The target was a bacterial protein, the FdxN element excision controlling factor. The site addressed by the antibody Fv consisted mainly of one face of a helix near the amino terminus and the loop that followed it.

Target sequence: MDKLNHYRKIIHQILVPYSQIIYNNADIQNRLAFDPQNDQYLVISEGWQQNQRYHDCLIHLEIINEKIWVQCDNTEDGITKELLSAGIAKEDIVLGFHEPKIRQYTGFAVA

Starting antibody: VH: QVQLVQSGAEVKKPGASVKVSCKASGYTFTKYFIHWVRQAPGQGLEWMGYIYIKYAGTKYNEKFKGKATMTSDTSASTAYMELSSLRSDDTAVYYCARSGWLLLALDYWGQGTTVTVSS VL: DIVMTQSPSTLSASVGDRVTITCKASQSIEFYLAWYQQKPGKAPKLLISDASTLQSGVPSRFSGSGSGTEFTLTISSLQPDDFATYFCQQTLSRTRTFGQGTKLEIK

Computed backbone of the complex, before any changes:
Amino acid sequence: MDKLNHYRKIIHQILVPYSQIIYNNADIQNRLAFDPQNDQYLVISEGWQQNQRYHDCLIHLEIINEKIWVQCDNTEDGITKELLSAGIAKEDIVLGFHEPKIRQYTGFAVA
Amino acid sequence: QVQLVQSGAEVKKPGASVKVSCKASGYTFTKYFIHWVRQAPGQGLEWMGYIYIKYAGTKYNEKFKGKATMTSDTSASTAYMELSSLRSDDTAVYYCARSGWLLLALDYWGQGTTVTVSS
Amino acid sequence: DIVMTQSPSTLSASVGDRVTITCKASQSIEFYLAWYQQKPGKAPKLLISDASTLQSGVPSRFSGSGSGTEFTLTISSLQPDDFATYFCQQTLSRTRTFGQGTKLEIK
Repeated sequence: MDKLNHYRKIIHQILVPYSQIIYNNADIQNRLAFDPQNDQYLVISEGWQQNQRYHDCLIHLEIINEKIWVQCDNTEDGITKELLSAGIAKEDIVLGFHEPKIRQYTGFAVA
Repeated sequence: QVQLVQSGAEVKKPGASVKVSCKASGYTFTKYFIHWVRQAPGQGLEWMGYIYIKYAGTKYNEKFKGKATMTSDTSASTAYMELSSLRSDDTAVYYCARSGWLLLALDYWGQGTTVTVSS
Repeated sequence: DIVMTQSPSTLSASVGDRVTITCKASQSIEFYLAWYQQKPGKAPKLLISDASTLQSGVPSRFSGSGSGTEFTLTISSLQPDDFATYFCQQTLSRTRTFGQGTKLEIK
């Protein structure tokens, strides 16, 4: 299995469990939206709270130039720790939610 | 060492209820799912449901809705499954098992609890 | 529910044989398939996760392959310790389902 296919499998393994979480006393569901042809991997939280629509991006990962870009991470514990624990190299992770000039101070890849 | 230790065998009469415990150790209990799996004598494995411990959210196999109730006590690192209105066809071994973030499969299993329902 | 169908239901083989057990899903489950071994009177044991990932401590003679709807568990050289019942399970759906099991009998 080449590196990118390995990373795609890890992304699925990390993201699919979010869709299996059941929130007690909440009408909220996490939905997967994957476009593997373009390496776009989203988890959308949606539902209803007190008759108001809840709809938000929980996680957005994409693969750009052989690296995993964390474009959105609204998880309580942070998705980056899960990527590292799954064996993704630190130099292959870009914190895309930071502006480019900040990324050099994160310890992750800048691009 | 991840370990799941279940409560002991139970013999019950029809109409009674039973509550099986599953004590977890060796890992962060709140970050994992606990599943319950039934195996009737001489039969295969039948998935009953799971609880995601952190939020106490449950998913049940439709067959067991109203029969089984899954709960947990995070301070005791223990999951529970209660079976109500027992019938003789509820006689089975009941297993708890864990799944997690990198592994949706059931990587660790309890030893099983035999529940026998007889008149 | 996603139906998992194993074949054969019973398999007899000799020590040293290469054996293959198949598992078919009623719809694509991508790679979300696990294989378990269960010996009489014991809890099941996870052998293979995510179609092909061998669990720590499982002998290398076990391997898994497949994706989509068809999956195989292979034992390359059967040993006496491999007498057991084997189950597949899909893990894509919240509602997990097991195959009906394959009993492996050693001649």

Numbering is sequential along each chain and follows no antibody scheme; antibody residues are marked heavy or light. All structures and all changes in binding came from computation, and none was measured.

In the starting model, the light chain and heavy CDR3 lay against the target helix, from Lys9 to Gln20. Hydrogen bonds from both chains converged on the target's Gln20, while heavy-chain aromatic rings covered its loop residues Ile21, Ile22 and Tyr23. Each round was compared with the baseline, the best design up to that point.

Round 1 combined two replacements, heavy tyrosine 55 to threonine and heavy leucine 104 to aspartate, and computed binding went down. Heavy Tyr55 had rested against the target's Ile21 and Tyr23, and heavy Leu104 against its Val16 and Pro17. The variant could not be placed reliably. Losing a ring and bringing a charge to a nonpolar patch were both plausible costs, but their effects could not be separated.

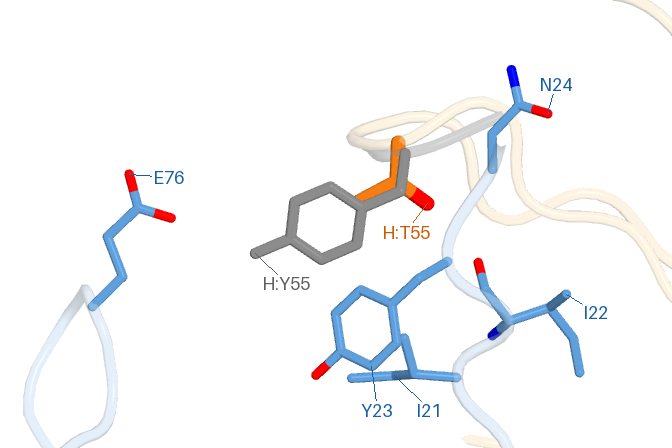
Heavy tyrosine 55 to threonine, overlaid on the baseline pose, with the old side chain gray, the new one orange and target residues, including Ile21 and Tyr23, blue. Throughout, dashed lines are the polar contacts of just the one model drawn; a bond that most other predictions lack is treated as absent in the text.

Computed binding also went down in round 2, with heavy leucine 104 to methionine and light serine 52 to aspartate. The leucine had covered the target's Val16 and Pro17, whereas the serine had only grazed its Lys9. Methionine is nonpolar and aspartate can pair with lysine, but no dependable pose emerged to show where this reasonable chemistry fell short.

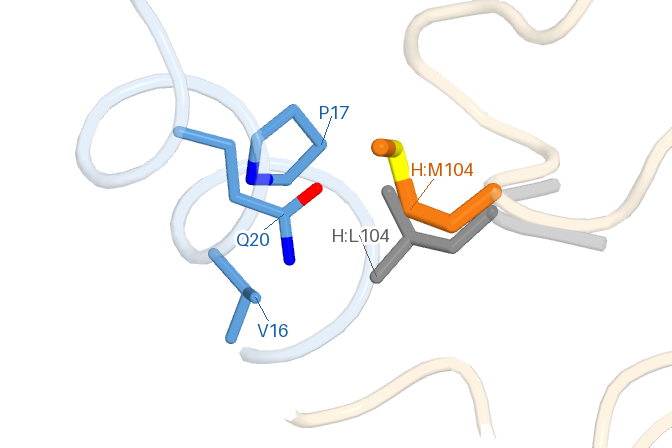
Heavy leucine 104 to methionine beside target Val16, Pro17 and Gln20.

Round 3 changed light leucine 92 to alanine and light arginine 96 to methionine, which lowered computed binding. Both original residues had hydrogen-bonded to the target's Gln20, the leucine through its backbone. The new contacts were uncertain. Since alanine retains the backbone groups while methionine lacks arginine's donors, the loss of light Arg96 was the likelier cause.

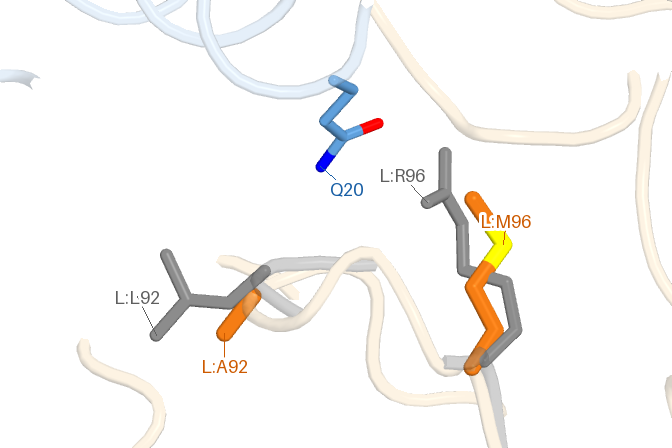
Light leucine 92 to alanine and light arginine 96 to methionine, overlaid on the baseline pose near target Gln20.

In round 4, heavy tyrosine 55 to arginine sent computed binding down. The replacement removed the ring that had lain against the target's Ile21 and Tyr23, and the model gave no trustworthy arrangement in its place. A flexible, charged side chain was probably a poor match for that largely nonpolar surface.

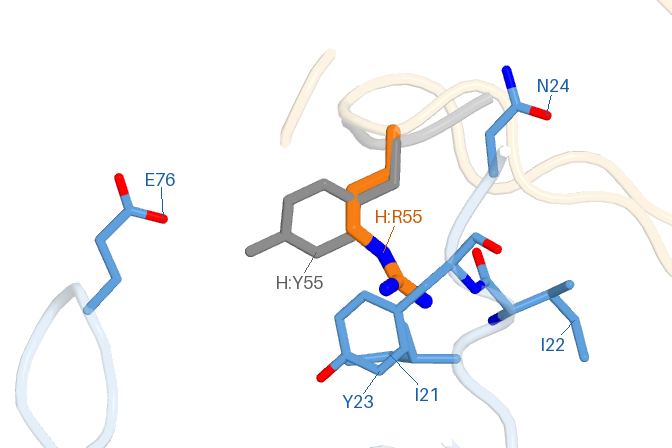
Heavy tyrosine 55 to arginine, overlaid on the baseline pose near target Ile21, Tyr23 and Glu76.

Round 5 tested heavy tyrosine 55 to phenylalanine, and computed binding fell. A ring remained available for the target's Ile21 and Tyr23, yet the pose became uncertain. This suggested that the hydroxyl group mattered, although no contact of the original tyrosine explained why.

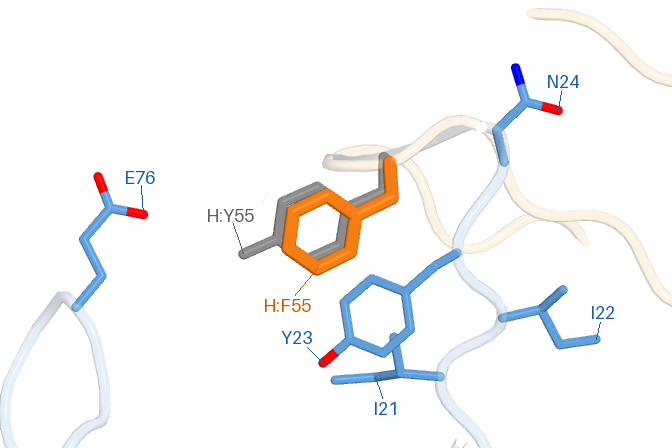
Heavy tyrosine 55 to phenylalanine beside the target loop from Ile21 to Asn24.

With light tyrosine 32 to phenylalanine in round 6, computed binding went up sharply. The tyrosine had touched the target's Val16, and the phenylalanine reached both Val16 and His12. Nearby, light Phe31 gained contact with the target's Gln13, and heavy Leu104 with its Gln20. A hydroxyl is costly to bury without a partner, so its removal may have let the ring settle more closely against the helix. This variant succeeded the starting design as the baseline.

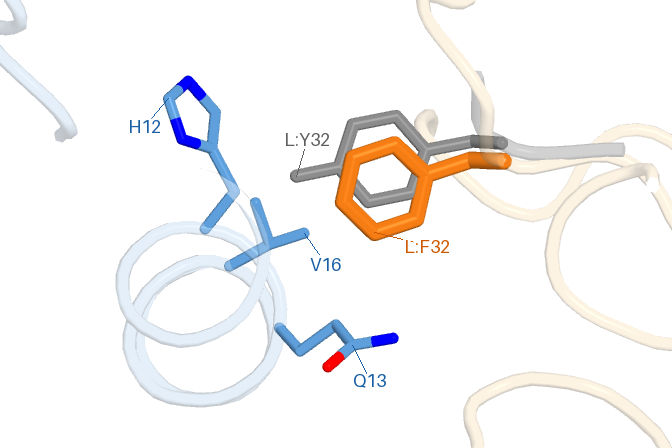
Light tyrosine 32 to phenylalanine beside target His12, Gln13 and Val16.

Round 7, heavy tryptophan 101 to methionine, raised computed binding. Methionine met the same target residues as the baseline's tryptophan: Pro17, Tyr18 and Ile21. Elsewhere, heavy Tyr55 gained a backbone-to-backbone hydrogen bond with the target's Asn24, while heavy Leu102 and Leu104 lost contact with its Ala86 and Val16, respectively. A flexible nonpolar chain perhaps fitted the junction of helix and loop more easily than a rigid double ring. The replacement was carried forward.

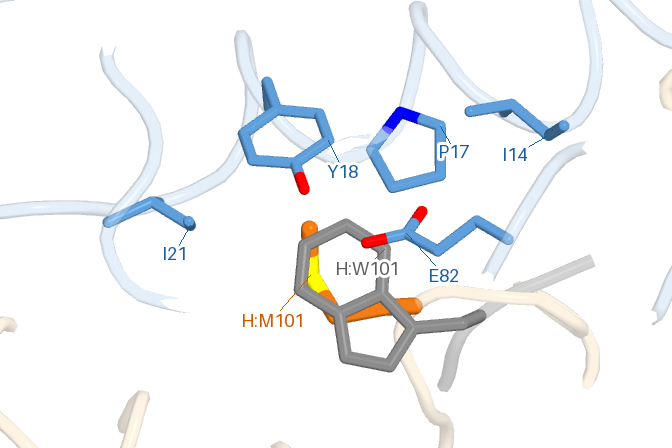
Heavy tryptophan 101 to methionine among target Pro17, Tyr18 and Ile21.

Light arginine 96 to glutamate, in round 8, drove computed binding far down. Arginine had hydrogen-bonded to the target's Gln20, and the variant had no reliable pose. Glutamate reverses the charge and cannot ordinarily donate a hydrogen bond, so the result, like that of round 3, pointed to a need for a donor here.

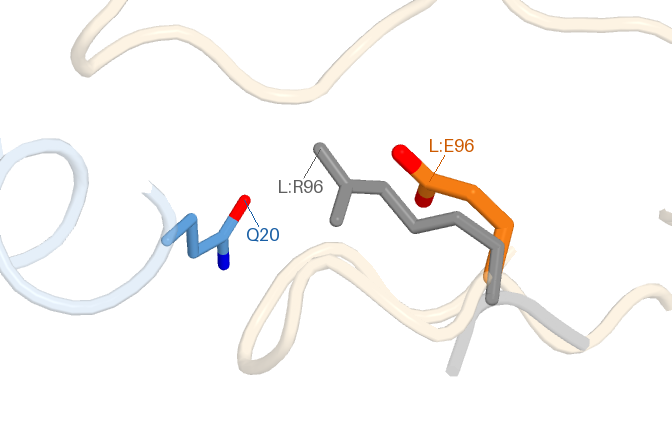
Light arginine 96 to glutamate, overlaid on the baseline pose near target Gln20.

Round 9 changed light leucine 92 to tryptophan and left computed binding about level. The backbone hydrogen bond to the target's Gln20 survived, and the larger ring added contact with its Val16. Extra contact brought no evident benefit, suggesting that this position worked mainly through its backbone. The baseline kept leucine.

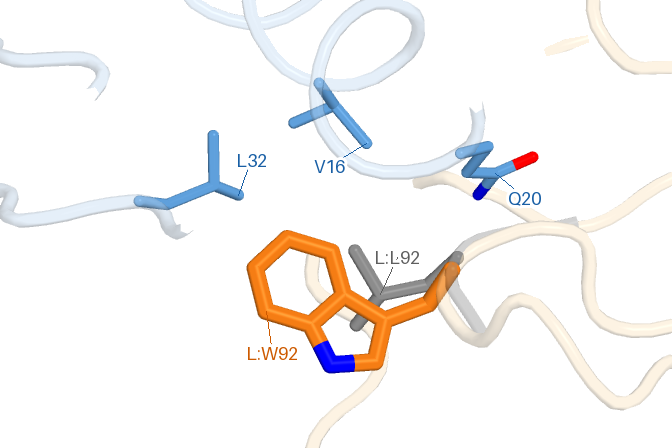
Light leucine 92 to tryptophan near target Val16, Gln20 and Leu32.

In round 10, heavy methionine 101 to valine was paired with heavy leucine 102 to lysine, and computed binding went down. Valine held on to the target's Pro17 but lost Tyr18 and Ile21. The lysine, like the leucine before it, only brushed the target near Glu82 and Ser85, and light Glu30 gained a hydrogen bond to the target's His12. Valine's short reach was the likelier fault, though it was not tested alone.

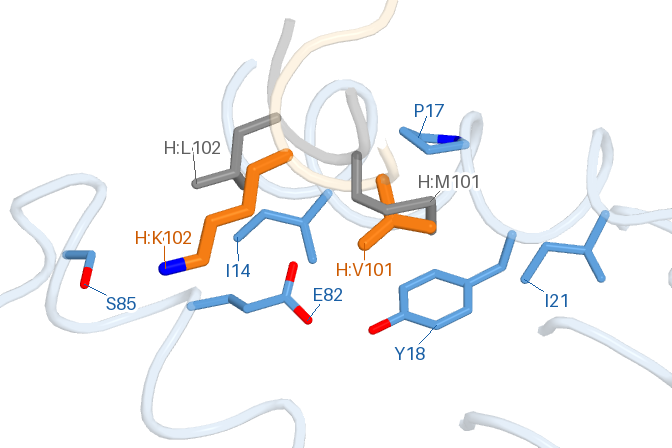
Heavy methionine 101 to valine and heavy leucine 102 to lysine, with target Pro17, Tyr18, Ile21, Glu82 and Ser85.

Round 11 joined heavy threonine 58 to phenylalanine with heavy leucine 104 to tyrosine; computed binding dropped steeply. The threonine had scarcely reached the target's Ile22, whereas the leucine had sat against its Pro17 and Gln20. A bulky ring may have crowded that central spot, but with two replacements and no credible pose, the cause remained open.

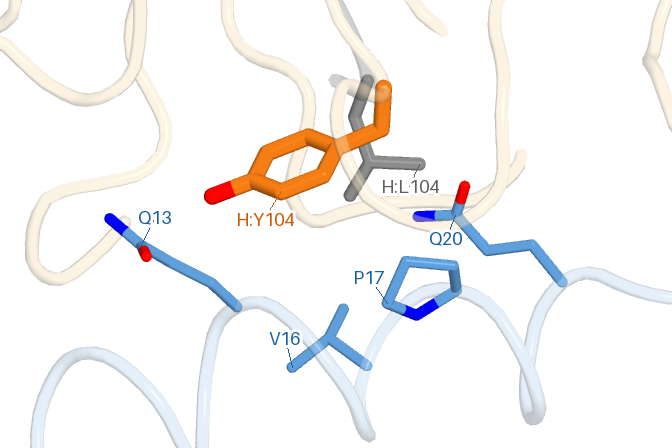
Heavy leucine 104 to tyrosine near target Gln13, Val16, Pro17 and Gln20.

Heavy tyrosine 55 to phenylalanine returned in round 12, alongside light phenylalanine 31 to tryptophan, and computed binding declined. Heavy Phe55 kept the contacts with the target's Ile21 and Tyr23 and the backbone bond to its Asn24. Light Trp31 retained the target's Lys9 and His12 but lost Gln13, while light Glu30 gained a hydrogen bond to that histidine. Either replacement could have contributed, and the first had already been unfavorable alone.

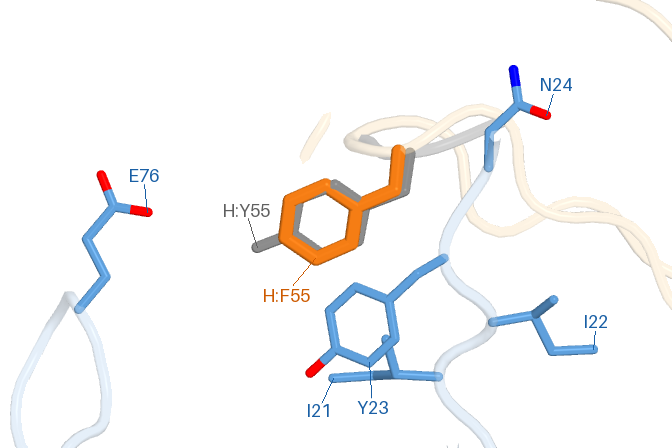
Heavy tyrosine 55 to phenylalanine with target Ile21, Tyr23 and Asn24.

After light serine 93 to lysine in round 13, computed binding was essentially unchanged. Both residues made only glancing contact with the target's Gln20, so the added charge apparently had little to act on. The serine stayed.

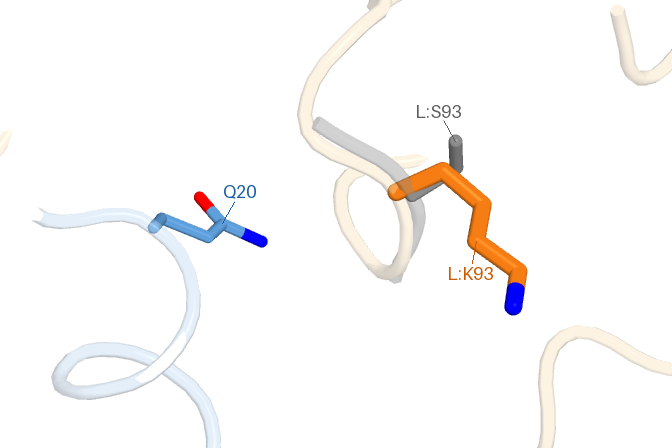
Light serine 93 to lysine near target Gln20.

Round 14 changed heavy glycine 57 to asparagine, and computed binding went down by a wide margin. Glycine had just skirted the target's Ile22 and Asn24. Asparagine pressed against the target's Ile22 and hydrogen-bonded to the backbone of Ile22 and Tyr23. However, heavy Lys59 lost its contact with that isoleucine, and heavy Tyr55 traded its backbone bond to the target's Asn24 for simple packing. The new side chain seemed to have made its bonds at the expense of a better arrangement around it.

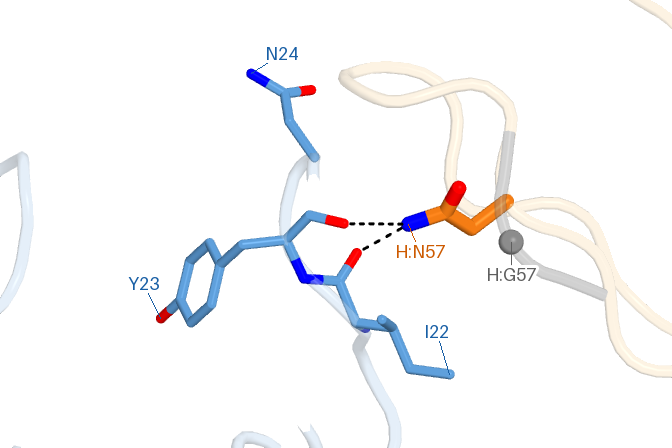
Heavy glycine 57 to asparagine beside target Ile22, Tyr23 and Asn24.

In round 15, heavy threonine 58 to isoleucine left computed binding roughly where it was. Neither residue did more than graze the target's Ile22, so a more hydrophobic side chain probably had little surface to cover. The replacement was not kept.

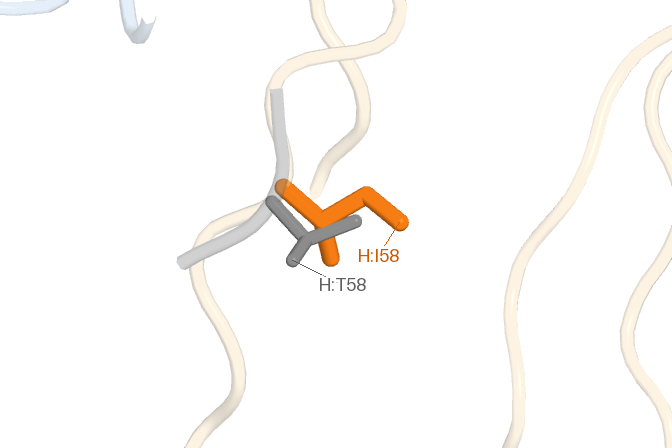
Heavy threonine 58 to isoleucine, with no target residue close enough to be drawn.

Round 16 combined heavy leucine 102 to lysine with light leucine 92 to proline, and computed binding went up. The lysine stayed at the margin, just reaching the target's Ser85, and the proline preserved the backbone bond to its Gln20. Light Glu30 gained a hydrogen bond to the target's His12, but that bond had also appeared in two poorer variants. Lysine may have suited an exposed edge, and proline may have stiffened its loop; neither was tested alone, and both entered the baseline.

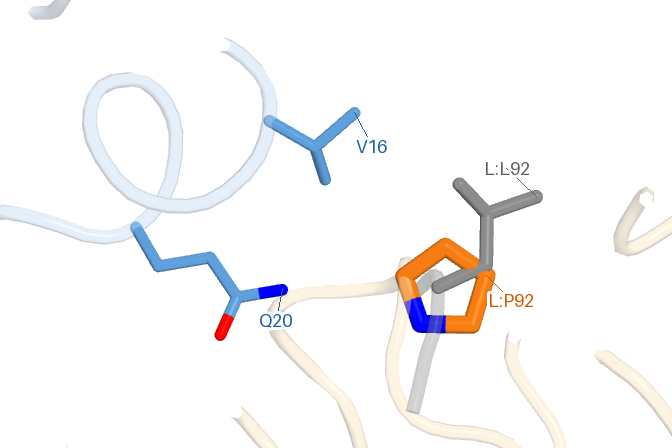
Light leucine 92 to proline near target Val16 and Gln20.

This variant was the best of the series, with computed binding far above that of the start. It carried light Phe32, light Pro92, heavy Met101 and heavy Lys102, and its interface was predicted with confidence.

Final antibody: VH: QVQLVQSGAEVKKPGASVKVSCKASGYTFTKYFIHWVRQAPGQGLEWMGYIYIKYAGTKYNEKFKGKATMTSDTSASTAYMELSSLRSDDTAVYYCARSGMKLLALDYWGQGTTVTVSS VL: DIVMTQSPSTLSASVGDRVTITCKASQSIEFFLAWYQQKPGKAPKLLISDASTLQSGVPSRFSGSGSGTEFTLTISSLQPDDFATYFCQQTPSRTRTFGQGTKLEIK

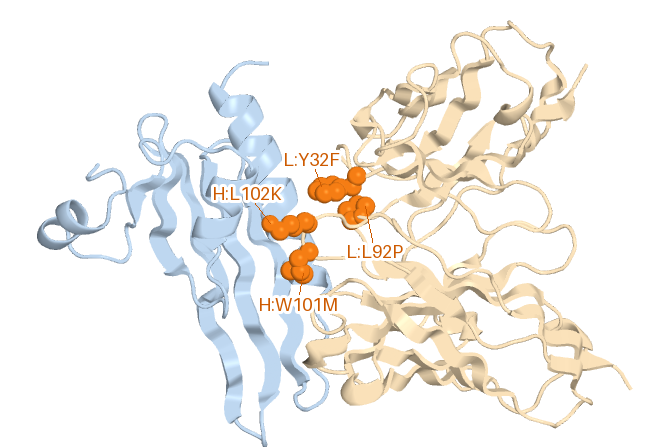
The whole final complex, with the target pale blue, the antibody pale orange and the side chains that differ from the start as orange spheres.

The predictions favored a binder that surrounded the target's Gln20 with hydrogen bonds, from light Arg96, heavy Tyr50 and the backbones of light residues 91 and 92, and laid nonpolar side chains on either side. Along the helix, these were phenylalanines at light 31 and 32, leucine at heavy 104 and a long, flexible methionine at heavy 101. The target's Ile21 to Tyr23 were covered by heavy Phe33, Tyr50, Tyr52 and Tyr55, the last preferred over every alternative tried. Heavy Lys54 paired with the target's Glu76, and light Arg94 bonded to the backbone of its Ser19, although neither was varied.

The same predictions argued against removing the donor at light 96 or putting asparagine in place of heavy Gly57. Less directly, they disfavored a short side chain at heavy 101 and charge or bulk at heavy 104. Peripheral positions such as light 93 tolerated change, but the favored designs fitted the helix closely while leaving the contacts around the target's Gln20 and its neighboring loop intact.